The target is a thioesterase domain-containing protein from Corynebacterium.

Target sequence: MGKKGKLDALLEASVENGFDSSLNLNYVSVEQDEVRAAITIDSSLWQPAGIVHGGVFCSIVESVASAGATAWVLENSTERAFVGIANTTDFFRSVRDGGLTAIGRPLHQGRRTQVWSVEVFARDILVARGTLRGQNIRRG

Starting nanobody, numbered sequentially along its chain: EVQLVESGGGQVETGGSLRLSCQASGSTSGLYVMAWFRQRPGKEREFVATIFIKGNVTTYGSSVKGRFTISRDNAKSTVYLQMNSLKPEDTAVYYCYAQNNIYISWGQGTQVTVSS

Co-folded model of the target and the binder:
């Protein structure tokens, strides 16, 4: 088995077991100053009591904020990439099923630091929100 | 790590079209963004286009918007840049970029030359 065959096997294993593959999030729009995403809830996102695991909301905040921050960095700094440092997420309501909408907006976009706020809605009701602070580090 | 291989560069006349390809291999789990950058002669590397994998959401640099289209073939782990209405100012080395939560990767680049 050559390098190609081993690499293909590693790729397949990563896709099957990765946390990101289990998060049912799709971006609707990604701009430097606003990100919108849709999440479809199924039982893979539940905690044992049959409601969405709190960690799912943390992951939505992370993903949505990171996408907007990355969009800004790609357009404003060719030598940097965004890395999240701190994620603080508040949970307001439990959710079982249906869809979620996440909206991210920047609070600060600097050369070295970005801070984003992300709100998560179920049928237009705010169910969680968070702040992601991160750094624009040099690429490579 | 992810390895990126660009292809499709070459010489074309003003007004012509080219399609660049970037094939990703290796640890592509969690790739969430792929992009194209270019470096024009005597200039710093600049942003051209981005595609966010979940949802296939795209963004473009102002100088190429409306003329270039980024797209992907998920089955082949390949991202494309369709370049239409090419101008001499588009002459550059074009670089593929990919990022997941852990790694960022650059390709080696492919030359595009637009003649008058």
């Amino acid at each position: 088995m050559g390098k190609k065959g081993k690499l293909d096997a590693l790729l397949e294993a990563s896709v099957e077991n990765g946390f990101d593959s289990s998060l049912n999030l799709n971006y609707v729009s990604v701009e430097q100053d606003e990100v919108r995403a849709a999440i479809t809830i199924d039982s893979s996102l539940w905690q044992p009591a049959g409601i969405v695991h709190g960690g799912v909301f943390c992951s939505i905040v992370e993903s949505v904020a990171s996408a907007g921050a990355t969009a800004w960095v790609l357009e404003n700094s060719t030598e940097r990439a965004f890395v999240g440092i701190a994620n603080t997420t508040d949970f307001f309501r439990s959710v079982r099923d249906g869809g979620l909408t996440a909206i991210g907006r920047p609070l600060h976009q600097g050369r070295r630091t970005q801070v984003w706020s992300v709100e998560v809605f179920a049928r237009d009701i705010l169910v969680a929100r968070g702040t992601l602070r991160g750094q624009n580090i040099r690429r490579g | 790590e992810v390895q990126l291989v660009e292809s499709g560069g070459g010489q074309v006349e003003t007004g012509g079209s080219l399609r660049l390809s970037c094939q990703a291999s290796g640890s592509t789990s969690g790739l969430y963004v792929m992009a194209w950058f270019r470096q024009r002669p005597g200039k710093e590397r600049e942003f051209v286009a981005t595609i966010f994998i979940k949802g296939n959401v795209t963004t473009y640099g102002s100088s190429v918007k409306g003329r270039f289209t980024i797209s992907r073939d998920n089955a082949k782990s390949t991202v494309y840049l369709q370049m239409n209405s090419l101008k001499p100012e588009d002459t550059a080395v074009y670089y593929c970029y990919a990022q997941n939560n852990i790694y960022i990767s650059w390709g080696q680049g492919t030359q595009v030359t637009v003649s008058s």

All structures and changes in binding described here were predicted by computation, and none was observed in an experiment.

The first mutant, N56R, was predicted to be damaging relative to the starting nanobody, which served as the parent sequence. Neither asparagine nor the longer, positively charged arginine made a lasting contact from this CDR2 position. The binder nevertheless shifted: its Lys54 lost both packing and a backbone-to-backbone hydrogen bond with target Tyr27, and its Val57 left target Val28. The arginine may have disturbed the loop indirectly, but its own contacts offered no explanation. The edit was dropped.

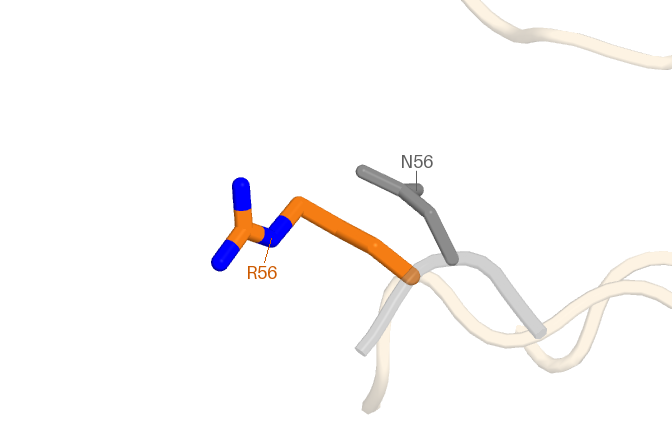
Close-up of N56R, with the old side chain gray and the new one orange; target residues, blue in close-ups, are too distant to appear here. Each close-up shows one of several predicted models, with close polar atoms joined by dashes; the discussion ignores those that don't recur across predictions.

F52V+V57Y, also in CDR2, was predicted to be severely damaging. In the parent sequence, Phe52 lay against target Val30, Ala67, Thr70 and Ala71, bridging a strand and a helix, while binder Val57 rested along that strand from Tyr27 to Val30. The mutant could not be placed reliably on the target. Valine may have been too short to fill the space of the phenyl ring, and tyrosine too bulky to lie against the strand, but the two effects could not be separated.

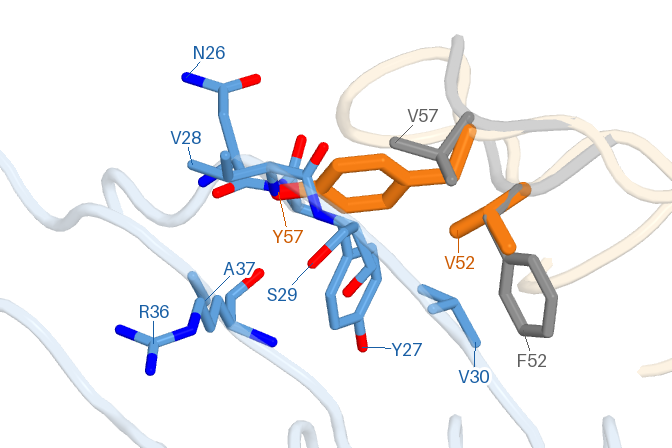
F52V+V57Y laid onto the earlier design's pose, with target residues including Tyr27, Val28, Ser29 and Val30.

For S29G+F52L, the prediction was strongly damaging. Binder Ser29, in CDR1, had only grazed target Val15, whereas binder Phe52 had been central to the interface, and no dependable binding arrangement emerged once both were replaced. Leucine is hydrophobic but lacks a broad, flat ring, so shape may have mattered at position 52. Added flexibility from the glycine could also have contributed.

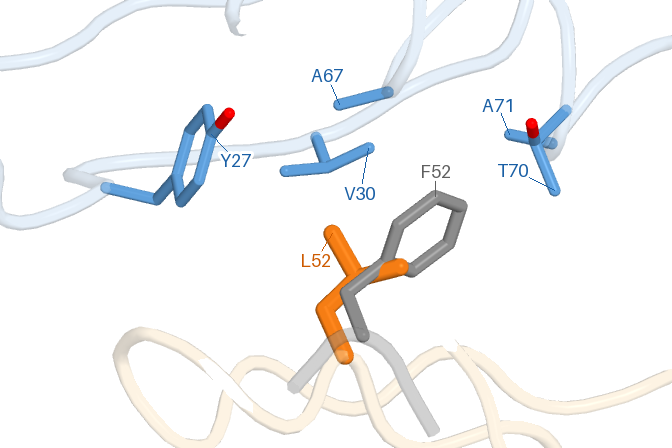
The F52L edit, with target Tyr27, Val30, Ala67, Thr70 and Ala71.

The CDR2 pair F52G+G55A was predicted to be highly damaging. It removed the side chain at position 52 and added a methyl group at position 55, where glycine had lightly brushed target Asn26 and Tyr27. The model found no convincing complex. An empty space between the target's strand and helix was a plausible cause, although the alanine was not tested alone.

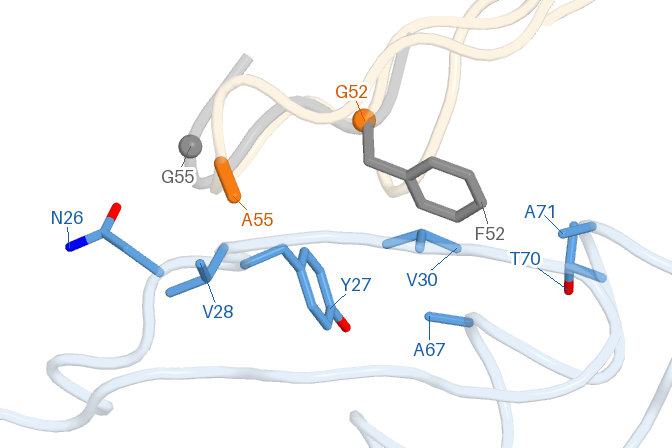
F52G+G55A superimposed on the earlier design's pose, with target residues including Asn26, Tyr27, Val30, Ala67 and Thr70.

The mutant F52L+N101I came out as severely damaging in the prediction. Binder Asn101, in CDR3, had made only marginal contact with target Asp20, and the mutant's position on the target was too uncertain to assign new contacts. Every replacement of Phe52 had now fared very poorly, each with a different companion edit. This pattern suggested a need for the aromatic ring, though no mutant isolated it.

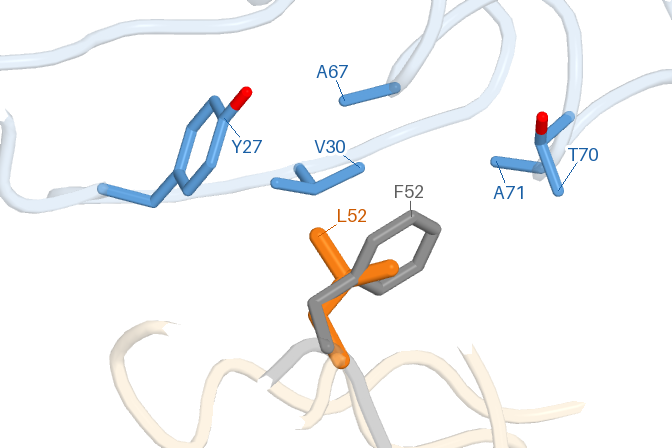
F52L shown among target Tyr27, Val30, Ala67, Thr70 and Ala71.

A strongly damaging effect was predicted for G55D+Q99R. Binder Gly55 had sat at the edge of target Asn26 and Tyr27, and Gln99 in CDR3 had just reached target Thr70, Ala81 and Phe82. With the edits, no reliable bound structure was obtained. Both brought a charge next to uncharged residues, where shedding water without gaining an opposite charge can be costly. Either could have been responsible.

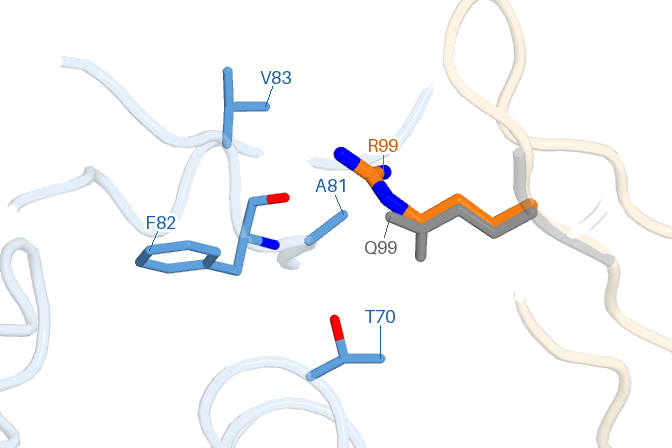
Q99R laid onto the earlier design's pose, beside target Thr70, Ala81, Phe82 and Val83.

T28V, in CDR1, was predicted to be tolerated, with essentially no change. Threonine had no persistent contact, and the similarly sized, nonpolar valine only skimmed target Val15. As the binder shifted, its framework Trp106 met target Thr78, while its Lys54 lost the backbone hydrogen bond to target Tyr27 and its Val57 left target Val28. These gains and losses may have balanced. The parent sequence stayed as it was.

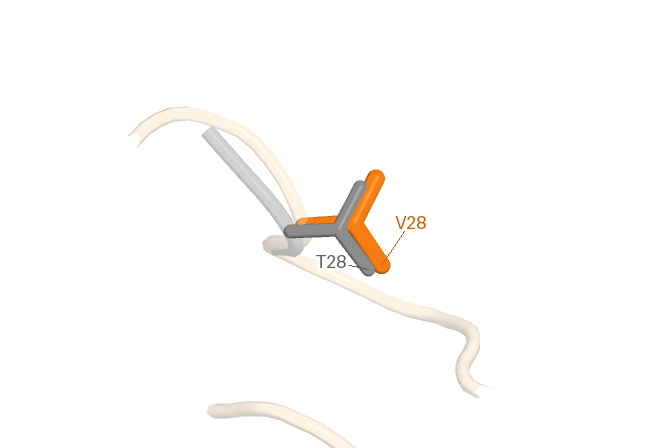
T28V, with the old binder laid onto the new pose and no target residue near enough to draw.

The nearby edit G30D was predicted to be damaging. Neither glycine nor aspartate held a steady contact with the target. Binder Arg45 and Trp106 gained packing against target Thr78, while the Lys54 backbone bond to target Tyr27 and the Val57 contact with target Val28 disappeared. Since the tolerated T28V had shown the same losses, the contacts did not explain this result. CDR1 may have needed the backbone freedom of glycine.

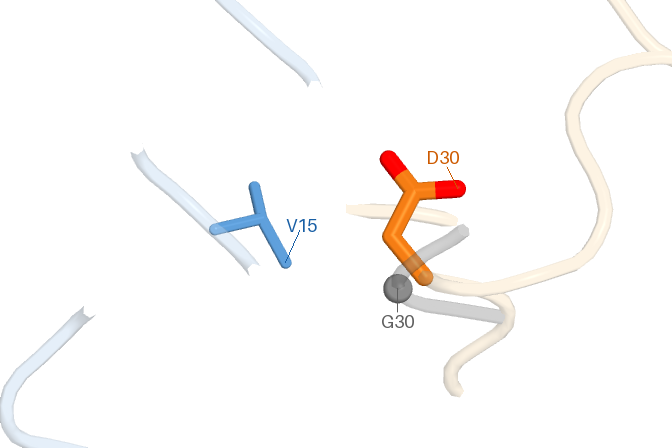
G30D near target Val15, with the old binder superimposed on the new pose.

K54W+Y97W was computed to be highly damaging. In CDR2, Lys54 had formed hydrogen bonds with the backbone of target Asp20 and Tyr27 and had lain against Leu25 and Tyr27. In CDR3, Tyr97 had leaned on target Leu74. The model could not settle on a placement for the mutant. Tryptophan's large, rigid ring system may have crowded either site, and it could not reproduce the flexible reach and charged tip of lysine.

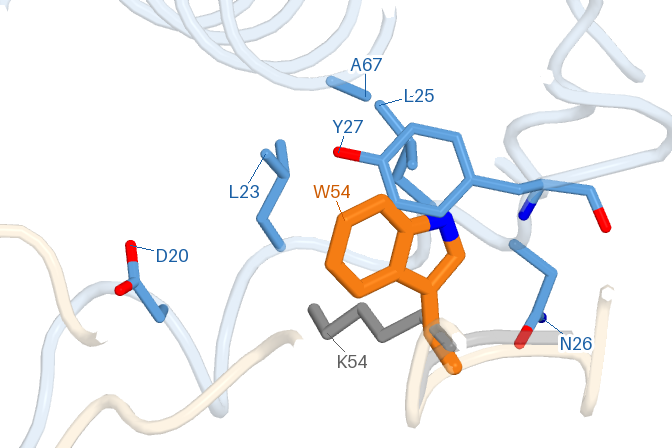
K54W laid onto the earlier design's pose, with target residues including Asp20, Leu23, Leu25 and Tyr27.

The prediction for N100D was that it would be tolerated, leaving binding about level. This CDR3 position had no stable target contact as either an amide or a carboxylate. In a shifted pose, binder Ile102 reached target Ile137 and binder Trp106 reached target Thr78. The CDR2 contacts with target Tyr27 and Val28 that N56R had lost were lost here too, so their loss did not by itself decide an outcome. The edit was not carried forward.

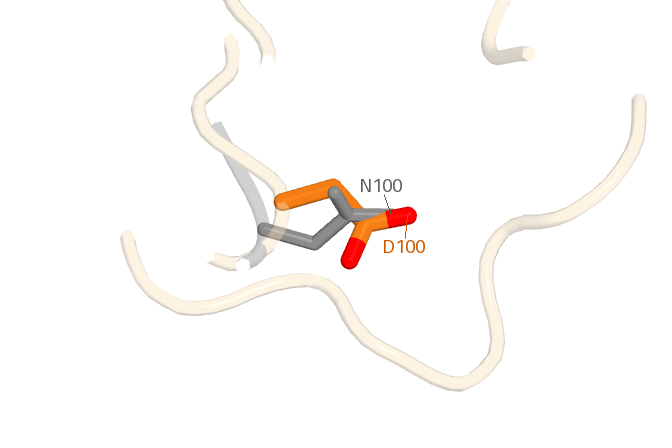
N100D, with the old binder placed on the new pose and no target residue within drawing distance.

G55L, in CDR2, was predicted to be strongly advantageous. Where glycine had hardly reached target Asn26 and Tyr27, leucine packed against Tyr27, and the binder settled differently. Its Thr59 gained a hydrogen bond to the backbone of target Val30, its framework Lys65 formed a salt bridge with target Glu31, and its Gln99 packed against target Ala81. Binder Lys54 gave up its contacts with target Tyr27, and binder Val57 left target Val28.

An aromatic ring is a good partner for a hydrophobic side chain, and leucine probably supplied that packing while favoring a pose with new polar contacts farther along the strand. The earlier alanine and aspartate offered less nonpolar surface, and both had come with other edits. The G55L mutant became the parent sequence.

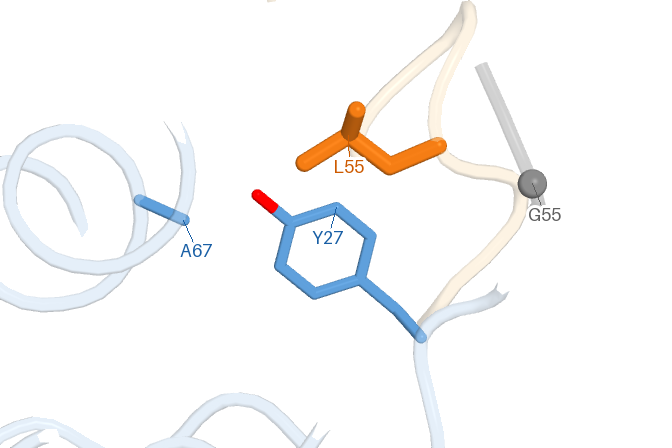
G55L with target Tyr27 and Ala67, the old binder laid onto the new pose.

Added to this background, T58S+I102E was predicted to be advantageous. In CDR2, Thr58 had lacked a steady contact, and the smaller serine just brushed target Val30. In CDR3, both isoleucine and glutamate at position 102 only grazed target Arg139. Binder Thr59 gained a hydrogen bond to target Glu31, while binder Phe52 lost its packing with target Ala71. Serine may have let its neighbor adjust, and glutamate may have been attracted to the arginine, although no salt bridge appeared. Neither edit could be credited alone, and both entered the parent sequence.

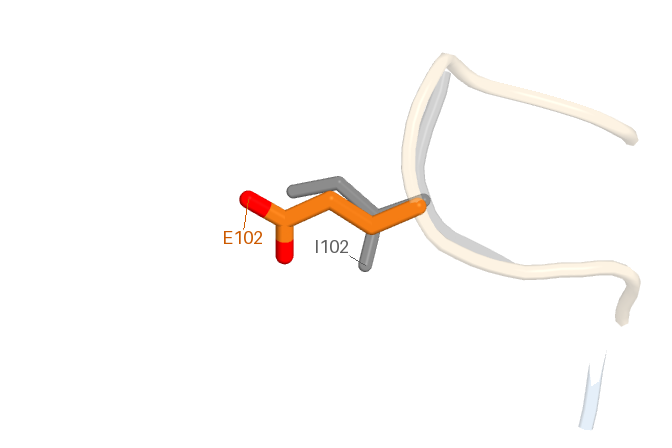
The I102E edit, with no target residue close enough to be shown.

L55K+I104Y was predicted to be severely damaging. In the parent sequence, Leu55 lay against target Tyr27, and Ile104 in CDR3 fitted against target Glu79, Arg80 and Arg139. No trustworthy complex was found for the mutant. Lysine put a charge where a nonpolar side chain had been favorable, and tyrosine may have been too large for the isoleucine's site. Either or both could have unsettled the interface, and neither was kept.

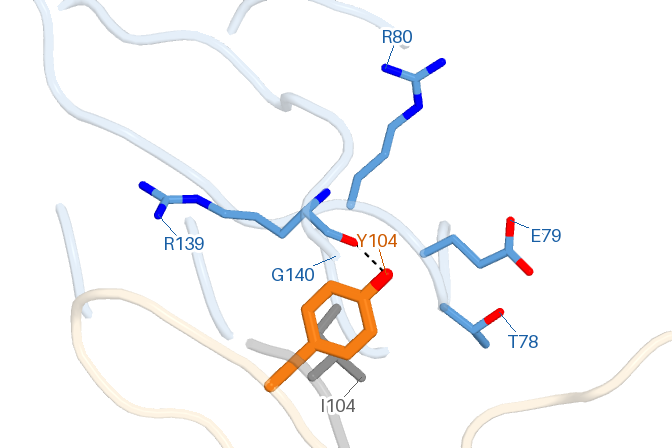
I104Y with target Thr78, Glu79, Arg80, Arg139 and Gly140.

According to the prediction, S58T+Y103R was tolerated, with no clear gain or loss. The restored threonine in CDR2 touched target Val30 as lightly as serine had, and position 103 in CDR3 stayed at the fringe of target Arg139 despite its new positive charge. Binder Thr59 lost its hydrogen bond to target Glu31. This hinted that Ser58 supported the bond but that neither was essential, unless Arg103 compensated. The parent sequence was retained.

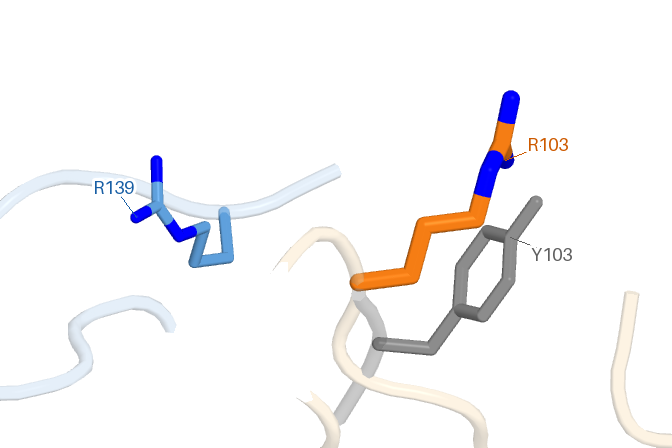
Y103R beside target Arg139.

A damaging effect was predicted for Y32R+L55V. Binder Tyr32, in CDR1, had hydrogen-bonded to the backbone of target Ala67 and packed against Thr70, whereas arginine offered only hydrogen bonding to Thr70. Binder Val55 still lay against target Tyr27 and also reached Asp20, but binder Val57 lost its contact with target Ser29. The cost may have come from removing an aromatic ring from the helix surface or from the shorter, beta-branched valine altering the fit of CDR2. Both edits were discarded.

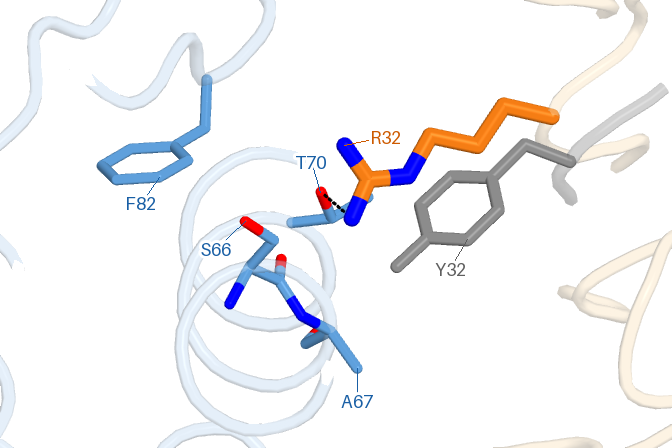
Y32R with target Ser66, Ala67, Thr70 and Phe82.

I104T, in CDR3, was predicted to be highly damaging. Isoleucine had packed against target Glu79, Arg80 and Arg139, but threonine made only glancing contact with Arg139 and Gly140. Binder Gln99 also left target Ala81. A new hydrogen bond from binder Thr28 to target Glu12 and renewed packing of binder Phe52 against target Ala71 did not make up the difference. Glutamate and arginine have nonpolar stems beneath their charged tips, and isoleucine probably fitted against these. A need for that particular size and shape would account for the smaller, polar threonine and would also fit the result with the bulkier tyrosine. Ile104 was kept.

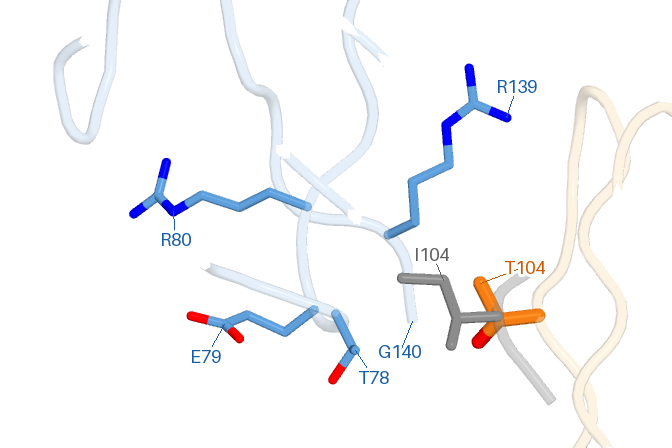
I104T shown against target Thr78, Glu79, Arg80, Arg139 and Gly140.

The best design overall carried G55L+T58S+I102E. It was predicted to bind far better than the starting nanobody, and its interface was modelled with confidence.

Final sequence: EVQLVESGGGQVETGGSLRLSCQASGSTSGLYVMAWFRQRPGKEREFVATIFIKLNVSTYGSSVKGRFTISRDNAKSTVYLQMNSLKPEDTAVYYCYAQNNEYISWGQGTQVTVSS

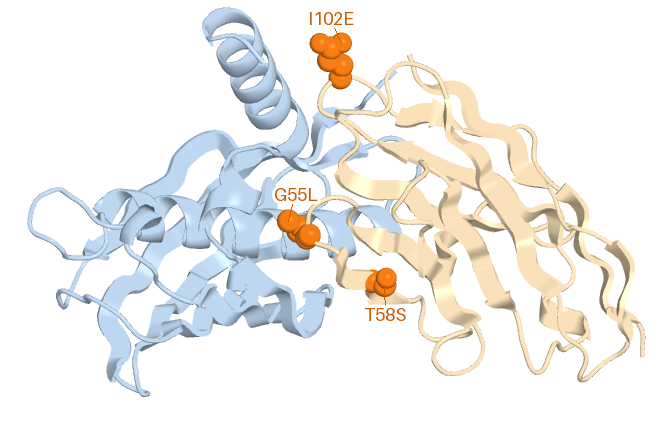
The whole final complex, with the target pale blue, the binder pale orange and the side chains changed by G55L+T58S+I102E as orange spheres.

Against this target, the predictions favored a binder that covered three neighboring surfaces. Along the target strand from Tyr27 to Glu31, they favored a hydrophobic side chain at binder position 55, with leucine giving the clearest gain, alongside a compact Val57, hydrogen bonding from Thr59 and a positive Lys65 opposite target Glu31. On the target helix, the binder's aromatic Phe52 and Tyr32 covered Ala67 and Thr70, while its Phe37, Phe47, Thr50 and Tyr97 gathered around target Leu74. At target Glu79, Arg80 and Arg139, the predictions favored a branched, nonpolar isoleucine at binder position 104.

The predictions argued directly against threonine at binder position 104, and against N56R and G30D even though those positions lacked steady contacts. With less certainty, because the edits came in pairs, they argued against shrinking Phe52, putting charges at positions 32, 55 or 99, and introducing larger aromatic side chains at positions 54, 57, 97 or 104. Peripheral positions 28, 100 and 103 accepted the edits tried, whereas the core of the modelled interface favored closely fitting nonpolar and aromatic side chains.